Interviewer: The target is an immunity protein 40 domain-containing protein from Streptococcus azizii, possibly just one domain of it.

Its sequence is: MELNFLGKGVSLSEIGVNEYVYAWKHVDAVLSEIKKLNLVILGGDVYIEKNHRMTLTYDSWYYNRLYTPSDCKLSIDKARGYIYDYIEKNGDLYYFSFIL

Our starting minibinder, 67 residues long, is: GRLIVIVDGEVVFDSEVEDLNIIVYQLDPLDYALSINFKEKGKKKKFKVNARLEGDVLVPTSAVLLD

What is the site like?

Designer: It spans several strands and their neighbouring loops, mixing hydrophobic, aromatic and acidic residues. All structures and binding outcomes here are computed predictions, not measurements.

Interviewer: Each candidate builds on the current lead, initially that starting binder. What does L27R/D28N/N37R/K46E do?

Designer: It is expected to enhance affinity and becomes the lead. On strand 4, previously unengaged, Arg37 forms a salt bridge with target Asp45 and hydrogen bonds to target Ser60 and the Tyr58 backbone. Loop residue Arg27 rests against target Leu100, while Asn28 makes no lasting contact. Glu46 trades a salt bridge for a like charge near Asp45. Arg37 plausibly compensates, though four changes share the result.

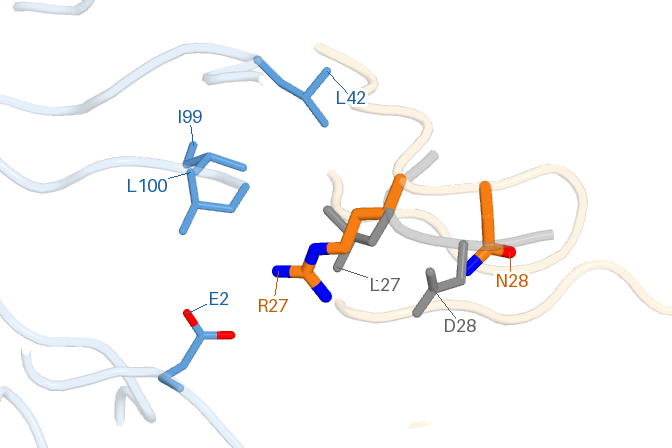
L27R/D28N near target Leu42, Ile99 and Leu100, with old side chains gray, new ones orange and target residues blue. Here and below, any dashes link polar atoms that lie close in one sampled model; the text counts only contacts that most of the models share.

Interviewer: What about R27Y/E46L?

Designer: It is predicted to bind much more weakly. Tyr27 lies against target Ile99 and Leu100, and Leu46 removes the like charge, but binder Arg37 and Leu66 lose packing on target Tyr58 and Ile15, respectively. These changes hardly explain so large a drop.

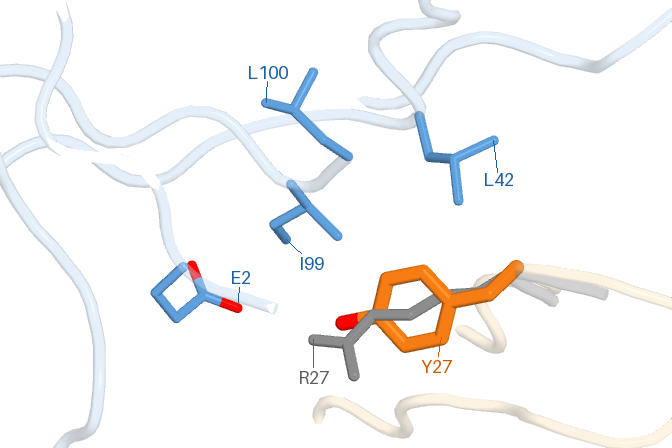
R27Y near target Leu42, Ile99 and Leu100.

Interviewer: And V24Q/R27L/F47L/N50Y?

Designer: The modelled interface deteriorates. Leu27 only grazes target Leu100, where arginine packed, and the other three make little or no contact. That lost packing may matter, but it isn't isolated.

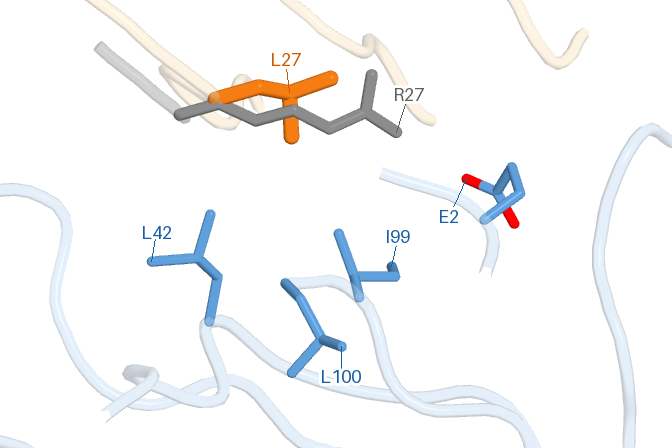
R27L near target Leu42, Ile99 and Leu100.

Interviewer: How does E46G fare alone?

Designer: It is expected to reduce affinity. The like charge disappears, but so does packing against target Leu56. Glycine may also loosen strand 5, since it favors flexibility.

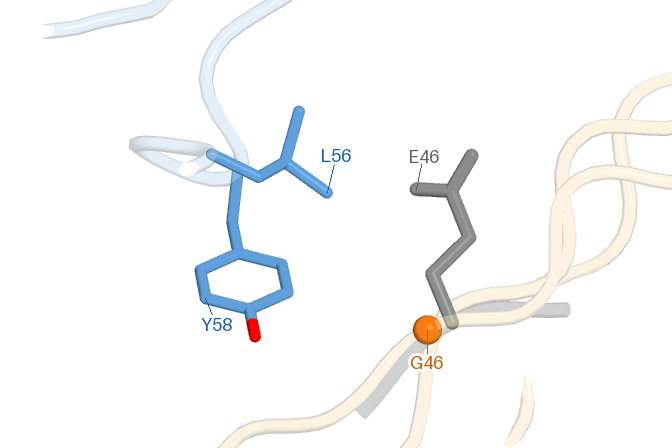
E46G beside target Leu56 and Tyr58.

Interviewer: What happens with I23W/R27E/R37V/V64W?

Designer: It is predicted to be strongly deleterious, with no reliable binding arrangement. Valine cannot reproduce Arg37's polar bonds, and tryptophans might crowd target Tyr62 and Gly16, where Ile23 and Val64 sat.

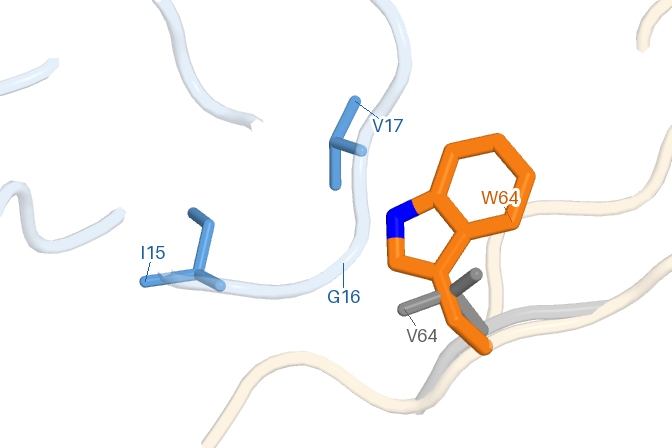
V64W, overlaid on the earlier pose, near target Ile15, Gly16 and Val17.

Interviewer: And Y25F/E46P/V64T/L66Q?

Designer: Again the modelled interface deteriorates sharply, and the binder's placement is uncertain. Proline could disrupt strand 5, while Thr64 and Gln66 make strand 6 more polar where it covered target Ile15, Gly16 and Val17.

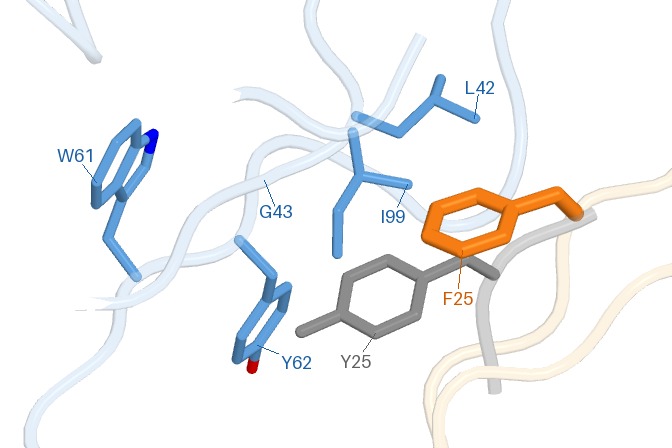
Y25F near target Leu42, Tyr62 and Ile99.

Interviewer: What does K44R/K45L change?

Designer: It is predicted to be neutral, so the lead stands. On strand 5, Arg44 keeps lysine's packing and backbone hydrogen bond with target Tyr58, and position 45 still only brushes that residue.

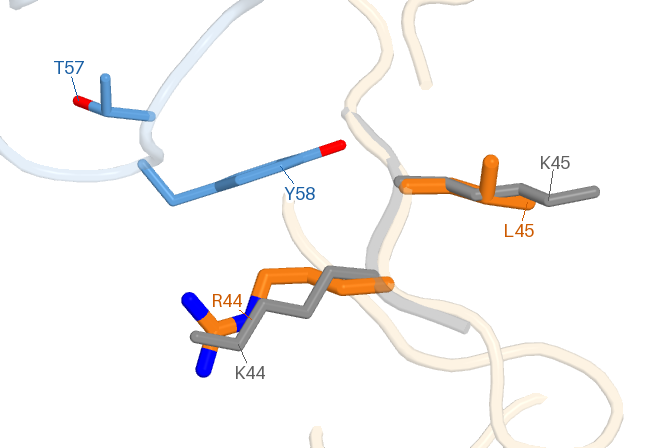
K44R/K45L beside target Thr57 and Tyr58.

Interviewer: And K44F/K45E/E46Q/K48I?

Designer: Expect greatly reduced affinity, with no dependable pose. Three lysines leave strand 5, including Lys48, which paired with target Asp45. Losing positive charge plausibly hurts beside this acidic patch.

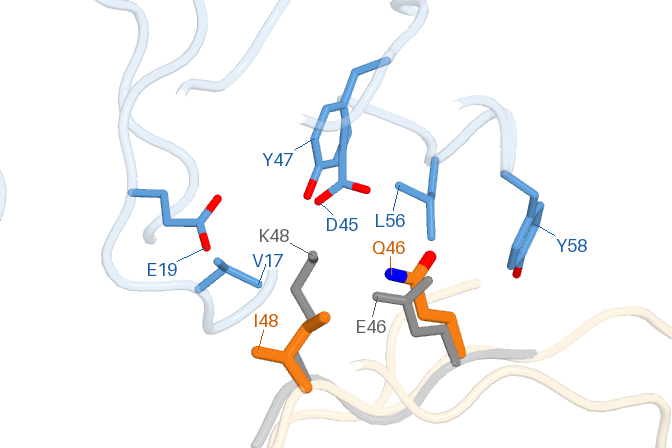
E46Q/K48I, overlaid on the earlier pose, near target Glu19, Asp45 and Leu56.

Interviewer: How about V24Q/A33R?

Designer: This candidate is predicted to bind more tightly and becomes the current lead. Alanine had no steady contact, but Arg33 on strand 4 bridges target Glu19 and Asp45 and leans on Ile99. Gln24 stays marginal, so arginine is the likelier contributor. The pose also shifts: binder Tyr25 releases target Leu42, Tyr62 and Ile99, and binder Ile23 now covers all three.

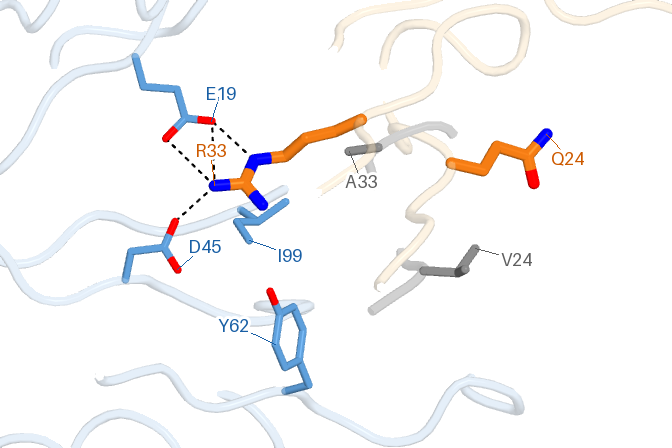
V24Q/A33R with target Glu19, Asp45, Tyr62 and Ile99.

Interviewer: What follows from N21Q/E46L?

Designer: The prediction is weaker binding. Gln21 keeps its packing on target Tyr62 and adds a hydrogen bond to target Arg65. Leu46 now touches target Tyr58 as well as Leu56, while binder Arg37 loses its Tyr58 packing. That loss accompanied E46L before, so leucine may compete with Arg37.

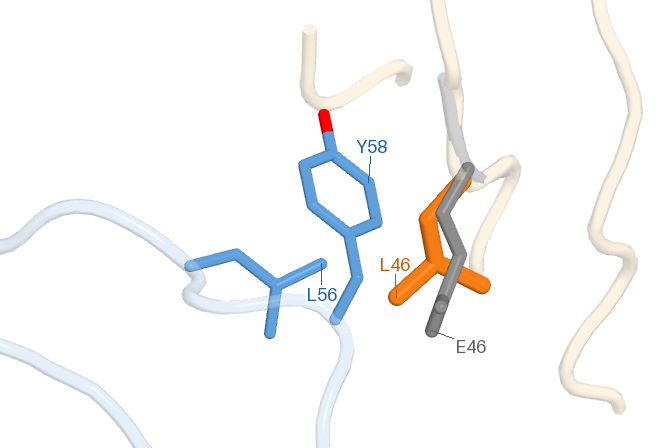
E46L beside target Leu56 and Tyr58.

Interviewer: And I23R/K48R?

Designer: Affinity is expected to stay about the same, and neither is kept. Arg48 retains the bridge to target Asp45 and adds bonds to Glu19 and Tyr47, but leaves Val17. Arg23, on strand 3, loses target Ile99. Gains and losses may cancel.

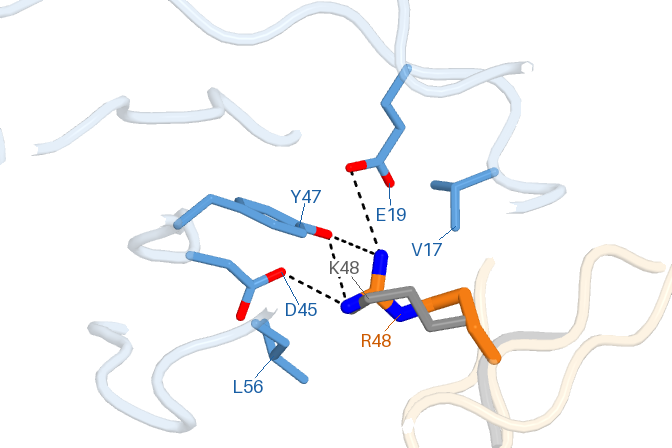
K48R among target Val17, Glu19, Asp45 and Tyr47.

Interviewer: What about N21H/K48E?

Designer: It is predicted to be highly deleterious. Glu48 turns a salt bridge with target Asp45 into likely repulsion and leaves Val17. His21 loses target Tyr62, and the binder's loop at Gln26 and Arg27 sheds packing too.

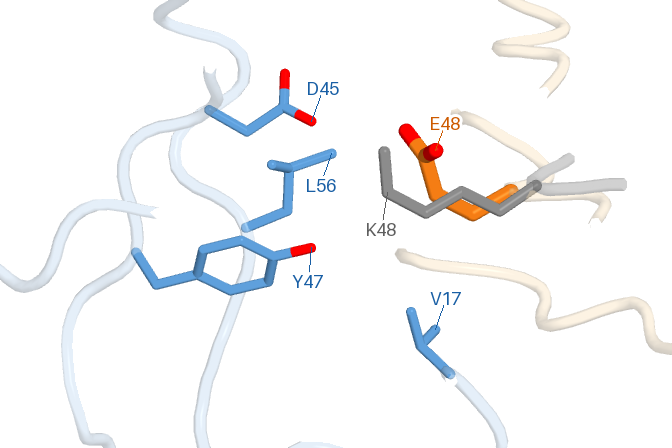
K48E near target Val17, Asp45 and Tyr47.

Interviewer: And R37N by itself?

Designer: The modelled interface deteriorates severely. The contacts with target Asp45, Tyr58 and Ser60 all vanish, presumably because asparagine is short and uncharged. This isolates Arg37's importance in the current lead.

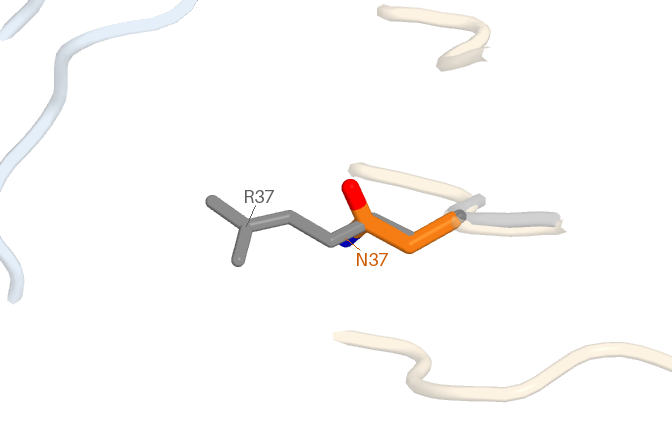
R37N, with the old binder overlaid on the new pose and no target residue close enough to draw.

Interviewer: How does I23L/E46K do?

Designer: It is expected to reduce affinity. Leu23 keeps isoleucine's partners, and Lys46 gains a salt bridge to target Asp45 plus several hydrogen bonds. However, binder Arg37 loses its bridge to Asp45, and Arg33 its bridge to target Glu19. Another positive charge may simply compete with those already there.

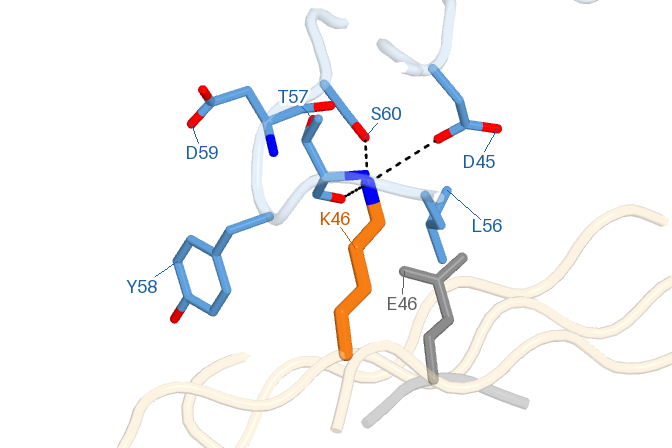
E46K with target Asp45, Leu56, Tyr58 and Ser60.

Interviewer: And V7L?

Designer: It is predicted to be beneficial and is carried forward. Neither residue at this strand 1 position steadily touches the target, so contacts don't explain the gain. An effect on the binder's own packing is conceivable.

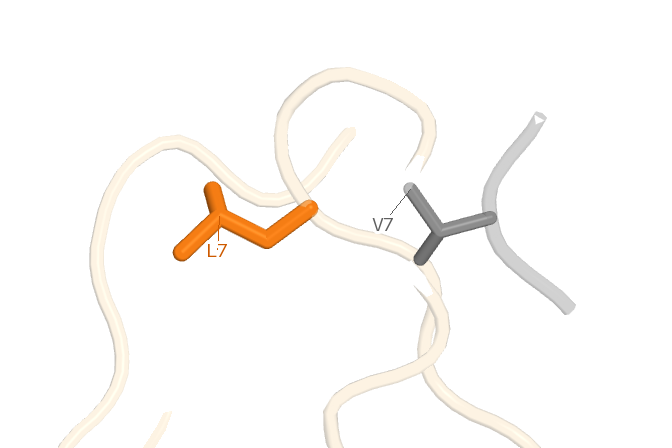
V7L, with the old binder overlaid on the new pose and no target residue near enough to show.

Interviewer: What does R37L do?

Designer: Binding is predicted to be far weaker. Leucine keeps none of arginine's contacts, and the pose shifts, pulling binder Asn21 and Ile23 off target Tyr62. Hydrophobic bulk apparently cannot replace arginine's reach and charge.

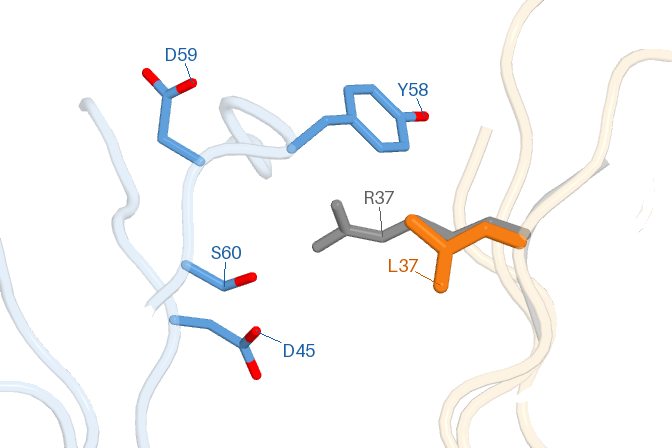
R37L near target Asp45, Tyr58 and Ser60.

Interviewer: And K45W?

Designer: The modelled interface deteriorates. Despite its size, tryptophan only skims target Tyr58, as lysine did. Binder Leu66 loses packing on target Leu56, which may contribute.

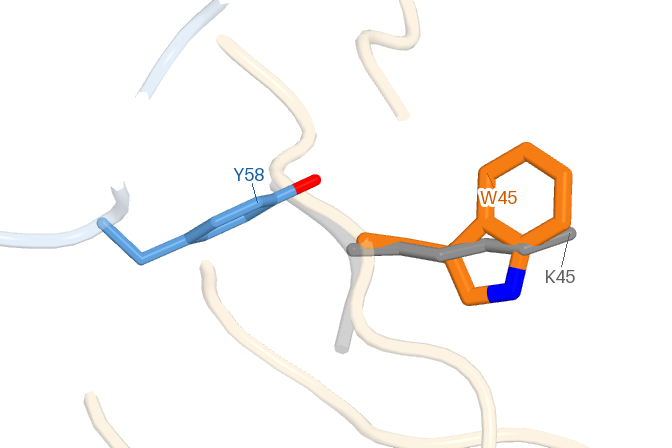
K45W beside target Tyr58.

Interviewer: What about R37Q/K44I/K45S/L66E?

Designer: It is expected to reduce affinity drastically, and no trustworthy pose emerges. Three positive charges go, including Arg37, and glutamate replaces the leucine that covered target Val17 and Leu56. Their separate effects can't be untangled.

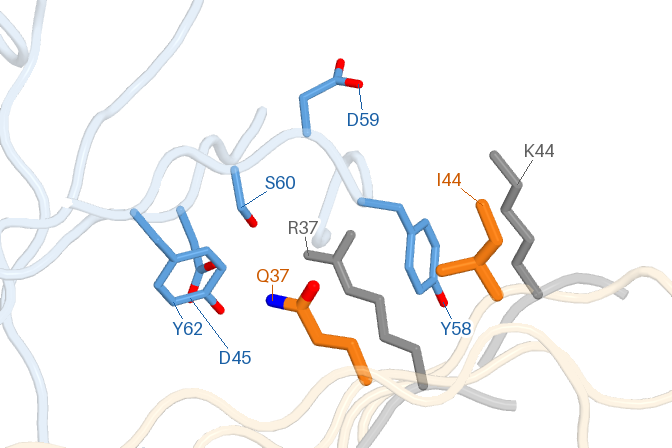
R37Q/K44I, overlaid on the earlier pose, near target Asp45, Tyr58 and Ser60.

Interviewer: Which design comes out best overall?

Designer: The one carrying V7L/V24Q/L27R/D28N/A33R/N37R/K46E. It has a confidently modelled interface and is predicted to bind far more tightly than the start.

Its sequence is: GRLIVILDGEVVFDSEVEDLNIIQYQRNPLDYRLSIRFKEKGKKKEFKVNARLEGDVLVPTSAVLLD

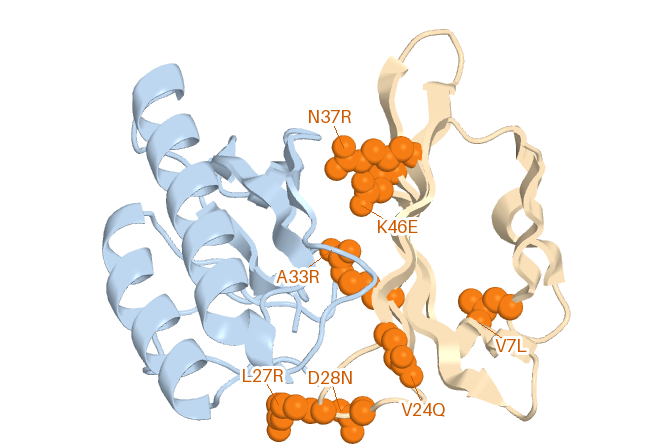
The final complex, with the target pale blue, the binder pale orange and side chains that differ from the start as orange spheres.

Interviewer: So what does this target want from a binder?

Designer: The predictions favor long, positive side chains around target Asp45 and Glu19. Arg37 has the firmest support, joined by Arg33 and lysine or arginine at 48. Around them, they favor hydrophobic packing: binder Ile23 on target Leu42, Tyr62 and Ile99, and binder Val64 and Leu66 on target Gly16, Val17 and Leu56. Lysine or arginine at 44 holds target Tyr58, while the binder's Gln26 and Arg27 cover the loops around target Leu39 and Leu100.

They disfavor short or uncharged residues at 37, glycine at 46, tryptophan at 45 and probably an acid at 48. Glu46 looks mismatched, yet no candidate replacing it fares better, so judge each new contact by what it costs its neighbours.